# Antibody variants against a bacterial SnoaL-like domain-containing protein

The target was a bacterial SnoaL-like domain-containing protein: MTLSRATMDRIMDEHFAFEMRDDVEGVLATLAEDVEHDIVGAPTGATEGREAARGFYEALFSDLADGRVTTIRRLYGDDFLIDESQWSGRAPGRPFGIAGGNRPLSFRLLHVVQFRPNGAIARENVWIDLAAIQQQLALG

The starting antibody Fv had a heavy chain (HC) and a light chain (LC), each numbered sequentially: VH: QVQLVQSGAEVKKPGASVKVSCKAFGYAFPYHDIHWVRQAPGQGLEWVGWIDPQWLLTRYAQKFQGRVTMTRDTSISTAYMELSRLRSDDTAVYYCARDKSKATGKLDSWGQGTMVTVSS VL: DIQMTQSPSSVSASVGDRVTIACQASQYIDNALNWYQQRPGKAPQLLIYAASKLHSGVPSRFSGSGSGTDFTLTINSLQPEDFATYYCQQYYDEPLTFGGGTKLEIK

Backbone model:
Amino acid sequence: MTLSRATMDRIMDEHFAFEMRDDVEGVLATLAEDVEHDIVGAPTGATEGREAARGFYEALFSDLADGRVTTIRRLYGDDFLIDESQWSGRAPGRPFGIAGGNRPLSFRLLHVVQFRPNGAIARENVWIDLAAIQQQLALG
Amino acid sequence: QVQLVQSGAEVKKPGASVKVSCKAFGYAFPYHDIHWVRQAPGQGLEWVGWIDPQWLLTRYAQKFQGRVTMTRDTSISTAYMELSRLRSDDTAVYYCARDKSKATGKLDSWGQGTMVTVSS
Amino acid sequence: DIQMTQSPSSVSASVGDRVTIACQASQYIDNALNWYQQRPGKAPQLLIYAASKLHSGVPSRFSGSGSGTDFTLTINSLQPEDFATYYCQQYYDEPLTFGGGTKLEIK
Repeated sequence: MTLSRATMDRIMDEHFAFEMRDDVEGVLATLAEDVEHDIVGAPTGATEGREAARGFYEALFSDLADGRVTTIRRLYGDDFLIDESQWSGRAPGRPFGIAGGNRPLSFRLLHVVQFRPNGAIARENVWIDLAAIQQQLALG
Repeated sequence: QVQLVQSGAEVKKPGASVKVSCKAFGYAFPYHDIHWVRQAPGQGLEWVGWIDPQWLLTRYAQKFQGRVTMTRDTSISTAYMELSRLRSDDTAVYYCARDKSKATGKLDSWGQGTMVTVSS
Repeated sequence: DIQMTQSPSSVSASVGDRVTIACQASQYIDNALNWYQQRPGKAPQLLIYAASKLHSGVPSRFSGSGSGTDFTLTINSLQPEDFATYYCQQYYDEPLTFGGGTKLEIK
């Protein structure tokens, strides 16, 4: 039995809501215990398991603040979705290795998310508009 | 529980180099900065620099520019500090410490320290 | 570089006393100040961050206050395990700098 589109949407919306509240434990609860977490371009490469994901989200939430994500569109398969969205907020830390200076930041990103039959996120693959980030934060 | 375990004491002659290791346990190593801080015998604490293991960034105190190199190996959750052209006033205990909040210099977990003695 | 000046350099006190340690920055650092405790032969341990916030697991008898250039660490009802050297540290600008330390001796 495949997940309904409505169910996939609910799970993704909950996942993003936890991210927007900097709720690490909430975000982890949406992930499978052995989740593949793949932030494209990260020197760590794809990682496995909730503890690597915990480290990533702790760093991310210290690098970015006041985040708001708006879904532009979604595309669906039997056990996955693709979410095209816009993130906006501030950058007090070093998001994606780039000094933020607590400046405003807005960029587009793409999530490819695969679900287990029980609804847990088995794989989260993320692509970001790094050029936009570099342009906005490049003052030195 | 978060733990940083450092390599053992070193005795070096002036002009040599030393490489100190710091192995991390209990957290996802790449996602938090590692700082290096030294303490000469009977003296206070002196910041050497930091490494961001996630993005391969380093910063060094000006005093150490050109003599210190900080590296890491994420496969074994280990940070390294190498100090070259040693002199007697480099004699100190060298600590690694984790900064959980990358922008704050809040050093919430410290290694046990590595004594480096430089004598002829 | 931002210079951090601690006073006094040492203090002797009895169990149960209230002890106050001062730290002064050579320039404005907002609340970007941490306090550490170092027992003899041990690594420093974080006590207070952001001038006044108590680190997890630190007893409530420790408190920090101040902003700008003048900061204070207070230990209420001194205990035997508080025998140590205390350091302030600014993180407003690089290089990170520490105060010279205050040695607390128990009478």

All structures and binding outcomes here came from prediction, and none was measured.

## 1. HC K102->G

HC K102, in CDR-H3, formed a salt bridge with target D63 and lay against target R94, with which it shared a backbone hydrogen bond. The computed ranking placed the glycine mutant below the starting design, which remained the current lead.

No reliable bound structure emerged. Glycine has no side chain and loosens a loop, so lost contacts and extra flexibility may both have contributed.

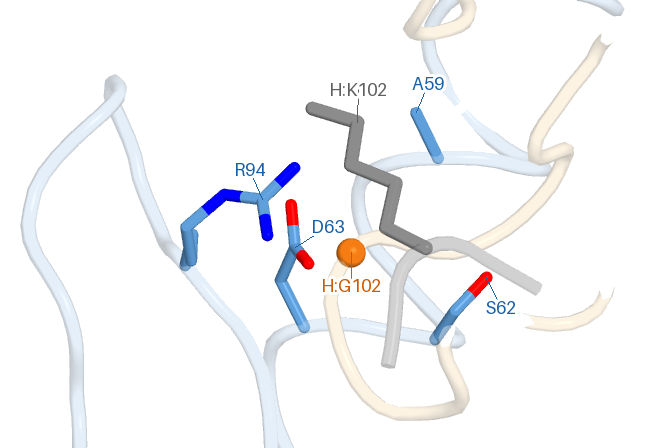
HC K102->G, with the old side chain in gray, the new residue in orange, and target A59, S62, D63 and R94 in blue. These views use one predicted model apiece and draw its polar contacts as dashes; the description keeps to bonds found in a majority of the models.

## 2. HC K102->T

The same lysine, which linked target D63 and R94, gave way to a short, uncharged threonine. This replacement had a neutral influence on predicted binding and was not kept.

HC T102 hydrogen-bonded to target D63 and still rested against R94. Keeping both partners apparently made up for the missing charge.

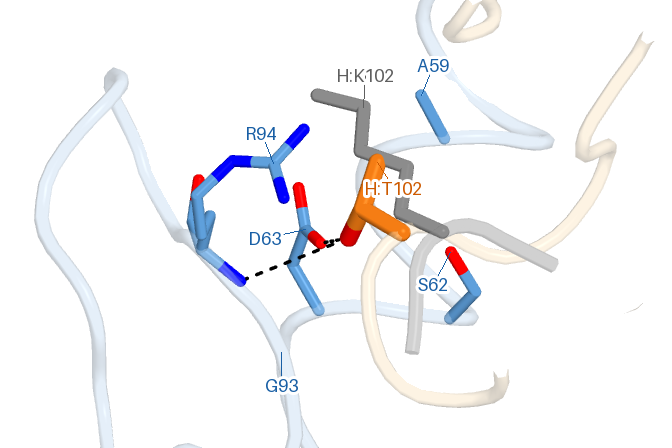
HC K102->T near target S62, D63, G93 and R94.

## 3. HC Y31->L, H32->V and K100->Y

In CDR-H1, HC Y31 lay against the target's helical residues G55, F56 and A59, while HC H32 hydrogen-bonded to target E58. HC K100, in CDR-H3, only grazed E58. In the model, replacing all three made the antibody far less sticky toward the target, and the mutant was dropped.

Its placement was too uncertain to read contacts from. Losing both CDR-H1 rings may have mattered, but the three effects could not be separated.

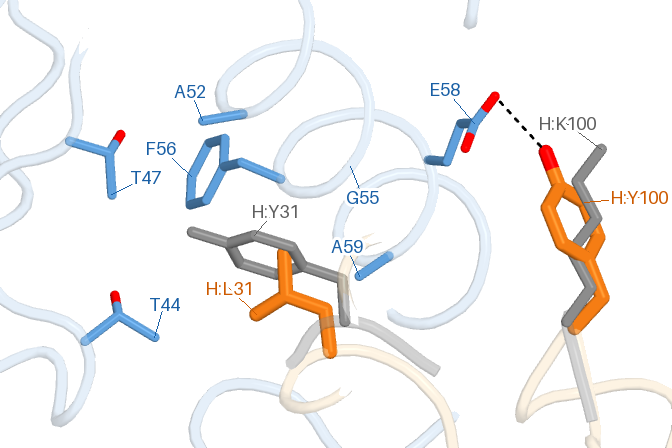
HC Y31->L and K100->Y near target G55, F56, E58 and A59.

## 4. HC Y31->V

Here the tyrosine covering target G55, F56 and A59 was replaced alone. Predicted binding deteriorated sharply, and the tyrosine stayed.

The complex could not be modelled with confidence. A glycine such as target G55 leaves a flat patch on a helix where a ring can lie, and valine was probably too short to cover it.

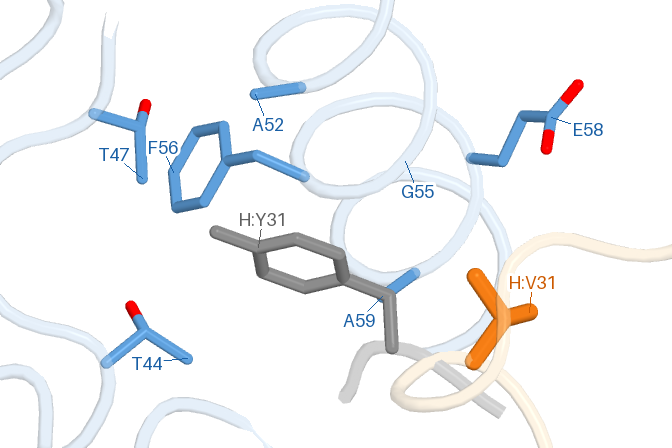
HC Y31->V near target A52, G55, F56 and A59.

## 5. HC K102->R

Arginine took the place of the lysine that paired with target D63 and touched R94. The prediction ranked this mutant above the starting design, and it became the current lead.

HC R102 kept the salt bridge and pressed against both D63 and R94, although the backbone hydrogen bond was gone. Its broad, flat guanidinium group probably added enough contact to offset sitting near the positive charge of R94.

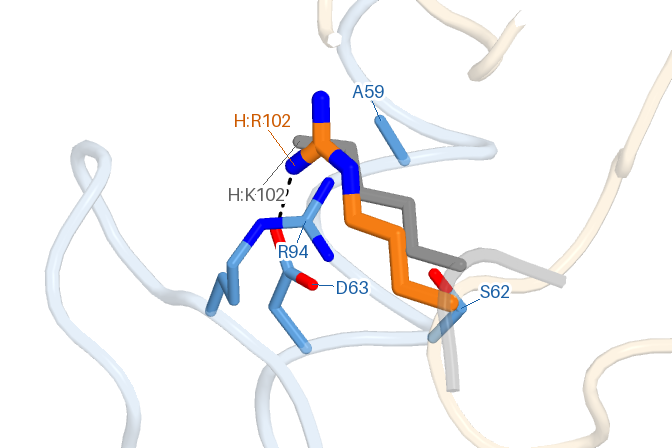
HC K102->R near target A59, S62, D63 and R94.

## 6. HC Y31->M, W50->E and R102->Q

In the current lead, HC Y31 touched target A52, G55 and F56. HC W50, in CDR-H2, leaned on target R94, and HC R102 engaged D63 and R94. Together, the replacements strongly disfavored predicted binding and were discarded.

No dependable pose was found. Two aromatic rings and a positive charge disappeared at once, and any of those losses could have contributed.

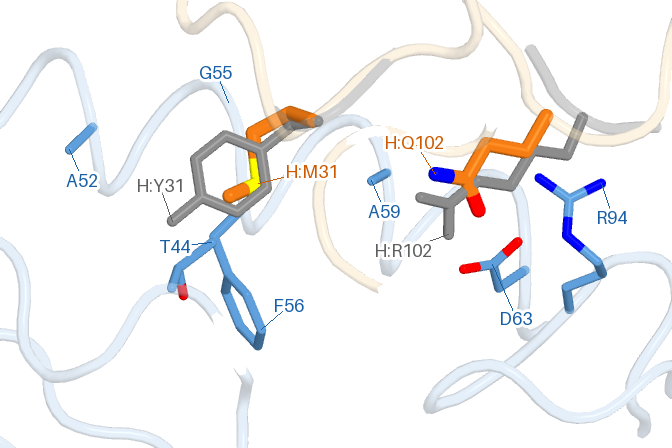
HC Y31->M and R102->Q, overlaid on the earlier design's pose, near target G55, F56, D63 and R94.

## 7. LC H55->Q

LC H55, in CDR-L2, had no lasting contact with the target. Glutamine left the modelled antibody about as sticky as before, and the current lead stood.

The new side chain made no steady contact either, which probably explained the indifference.

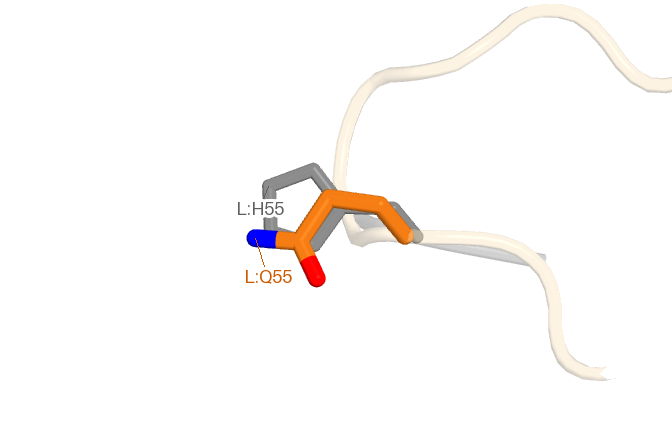
LC H55->Q, with no target residue close enough to be drawn.

## 8. HC R102->D

This replacement reversed the charge of the arginine that bridged to target D63 and lay along R94. Computed binding deteriorated greatly, so arginine was retained.

The model gave no trustworthy arrangement. Aspartate might have suited the positive R94, but it could not pair with D63 and probably repelled it.

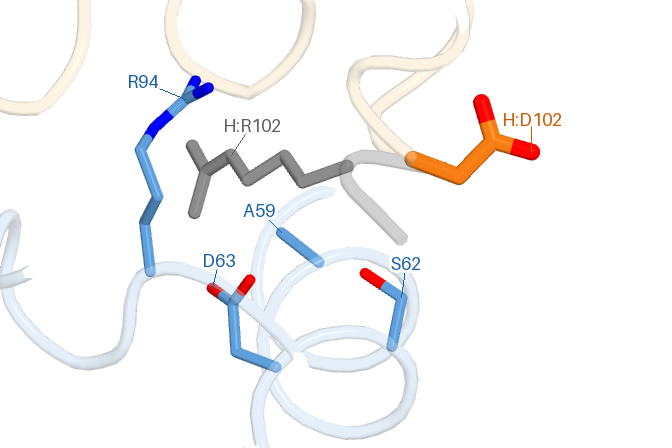
HC R102->D near target A59, S62, D63 and R94.

## 9. HC P30->A, D52->N and R102->L

HC P30, in CDR-H1, rested on target T44. HC D52, in CDR-H2, formed a salt bridge with target R94, as HC R102 did with D63. The computed ranking put the triple mutant far below the current lead, and it was set aside.

Its binding geometry was unresolved. Removing two salt bridges was a plausible cause, though none of these replacements was tested alone.

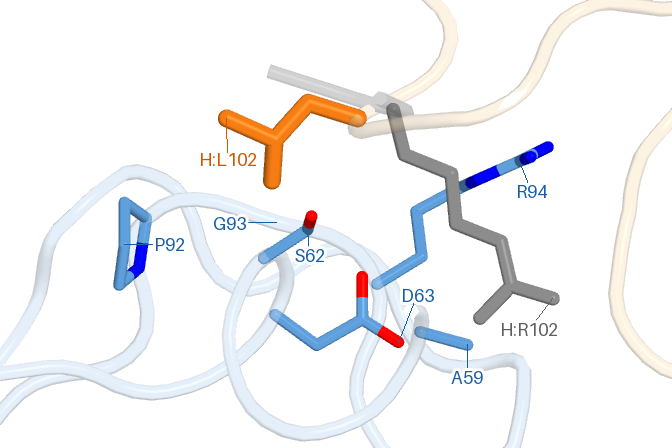
HC R102->L near target S62, D63, P92 and R94.

## 10. HC W55->L

HC W55, in CDR-H2, spanned two target loops, touching A42 and P43 in one and F96 and G97 in the other. Leucine here strongly disfavored predicted binding and was not adopted.

No convincing complex formed in the model. Leucine is hydrophobic too, but its short, branched shape may have failed to reach both loops.

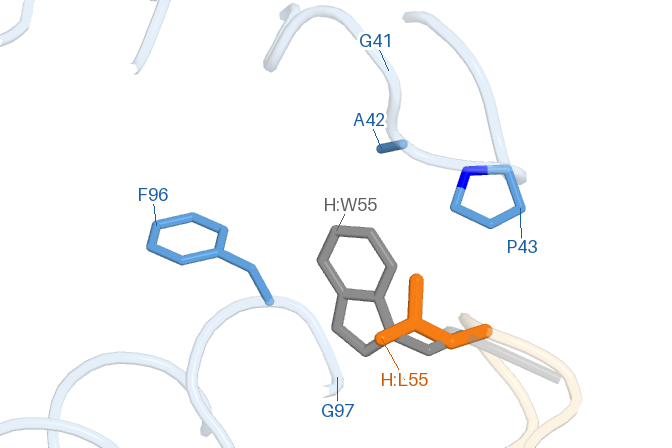
HC W55->L near target G41, A42, P43, F96 and G97.

## 11. HC W55->M

Methionine was next to replace the tryptophan between those target loops. It left the antibody roughly as sticky in the prediction, and the current lead kept tryptophan.

HC M55 touched target P43 and G97, and neighboring HC Q54 gained contact with target T44. The flexible, unbranched side chain still reached both loops, which, with the added contact, may have compensated for the missing ring.

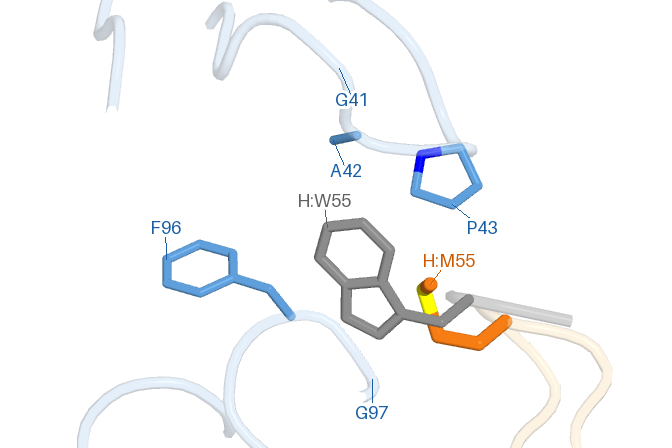
HC W55->M near target G41, A42, P43, F96 and G97.

## 12. HC Y31->R, W50->Y and R102->N

HC Y31 sat on target A52, G55 and F56, HC W50 on target R94, and HC R102 on both D63 and R94. After their replacement, predicted binding deteriorated steeply, and the mutant went no further.

New contacts could not be assigned reliably. HC position 50 stayed aromatic, but its smaller ring, a charge against the helix or the lost salt bridge could each have hurt.

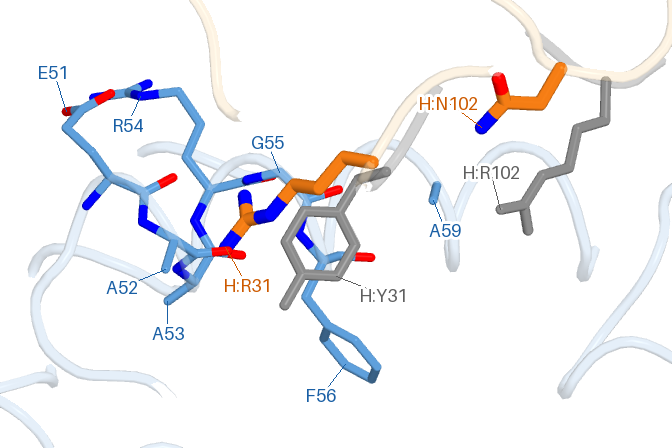
HC Y31->R and R102->N, overlaid on the earlier design's pose, with target A52, G55, F56 and A59.

## 13. HC D33->G

HC D33, in CDR-H1, formed a salt bridge with target R94. The prediction placed the glycine mutant far below the current lead, so aspartate stayed.

The pose was uncertain. HC D52 was still present, which suggested that one acidic partner for R94 was not enough, although glycine may also have loosened the loop.

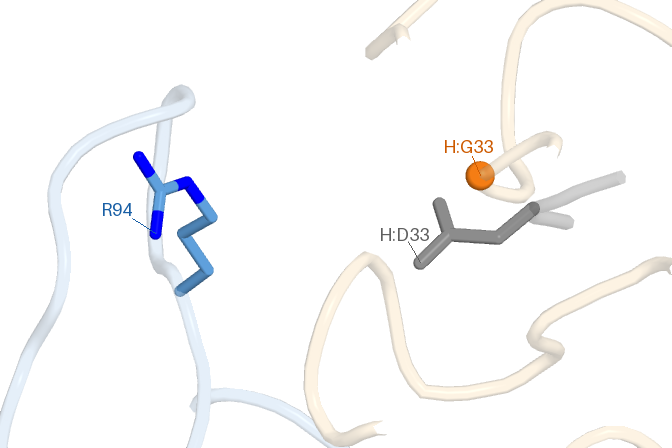
HC D33->G near target R94.

## 14. HC P30->I, H32->F and A103->T

HC P30 touched target T44, HC H32 hydrogen-bonded to target E58, and HC A103, in CDR-H3, just brushed target S62 and P92. The three replacements strongly favored predicted binding, and this mutant became the current lead, with HC R102 carried along.

HC I30 kept the T44 contact, HC F32 spread across target G55, E58 and A59, and HC T103 settled against P92. Broader packing seemed to outweigh the lost hydrogen bond, but no single replacement could be credited.

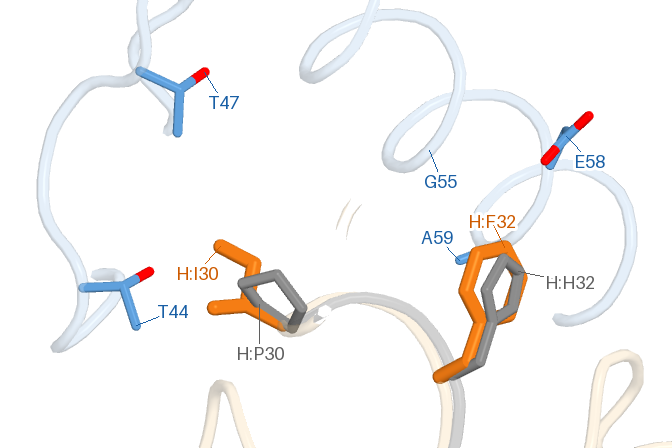
HC H32->F and P30->I near target T44, G55, E58 and A59.

## 15. HC F32->K, D33->Q and W55->M

HC F32 covered target G55, E58 and A59, and HC D33 paired with target R94. HC W55 touched target G41, A42, P43, F96 and G97. Replacing them made the modelled antibody far less sticky, and the current lead was unchanged.

No clear pose emerged. Methionine had been tolerated alone in an earlier lead, so suspicion fell mainly on losing the phenyl ring and the salt bridge.

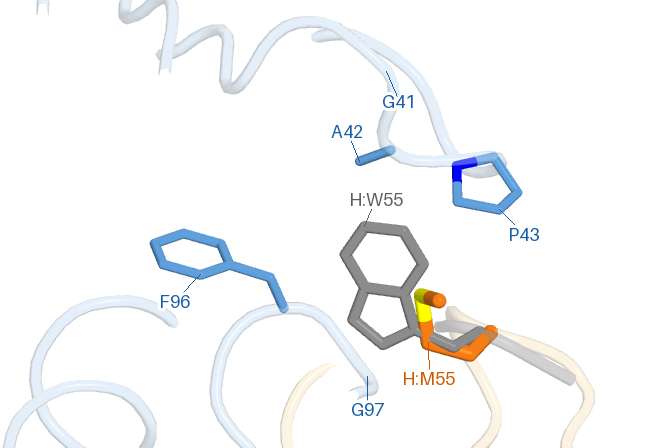
HC W55->M, overlaid on the earlier design's pose, near target A42, P43, F96 and G97.

## 16. HC D99->L

HC D99, in CDR-H3, made no persistent contact with the target. With leucine there, predicted binding improved, and the replacement was kept.

HC L99 had no steady target contact either. Elsewhere, HC T103 gained a hydrogen bond to the backbone of target S62, while HC D52 lost its packing against R94 but kept the salt bridge. Direct contacts did not explain the gain, which may have come from a shift in the loop's shape.

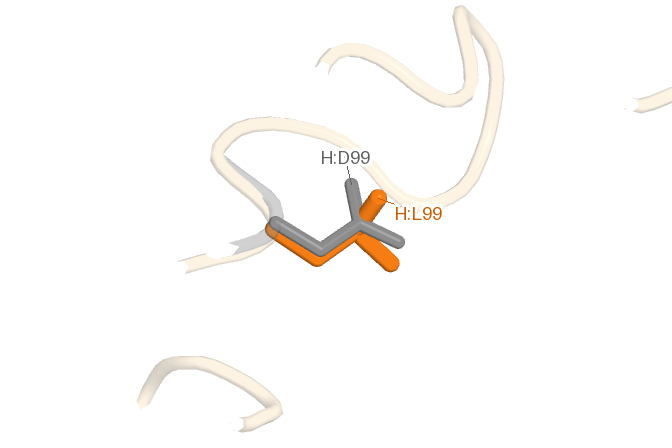
HC D99->L, with no target residue close enough to be drawn.

## The final design

The best design was mutant 16, which carried HC P30->I, H32->F, D99->L, K102->R and A103->T. It ranked far above the start in predicted binding, and its interface was modelled with confidence.

Its sequence was: VH: QVQLVQSGAEVKKPGASVKVSCKAFGYAFIYFDIHWVRQAPGQGLEWVGWIDPQWLLTRYAQKFQGRVTMTRDTSISTAYMELSRLRSDDTAVYYCARLKSRTTGKLDSWGQGTMVTVSS VL: DIQMTQSPSSVSASVGDRVTIACQASQYIDNALNWYQQRPGKAPQLLIYAASKLHSGVPSRFSGSGSGTDFTLTINSLQPEDFATYYCQQYYDEPLTFGGGTKLEIK

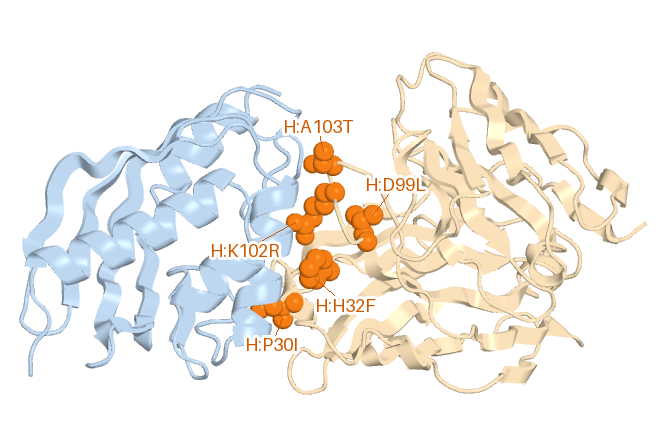
The whole final complex, with the target in pale blue, the antibody in pale orange and side chains that differ from the start as orange spheres.

## What this target wants from a binder

The predictions favored a heavy-chain interface built around target R94, with aspartates at HC 33 and 52 supplying salt bridges and HC W50 lying alongside. Arginine did best at HC 102, where it reached both target D63 and R94, while lysine and threonine were serviceable. HC K100 paired with target E58 in the final model.

On the target helix around G55, the favored design had aromatic rings at HC 31 and 32. The target loops bearing P43 and G97 suited a long hydrophobic side chain at HC 55, either tryptophan or methionine, with HC L57 also touching G97. HC I30 covered target T44, HC T103 met S62 and P92, and leucine at HC 99 appeared to help indirectly.

The predictions argued against valine at HC 31, leucine at HC 55, glycine at HC 33 or 102, and aspartate facing target D63. Overall, they favored keeping the charge pairs around R94 and broadening the packing beside them.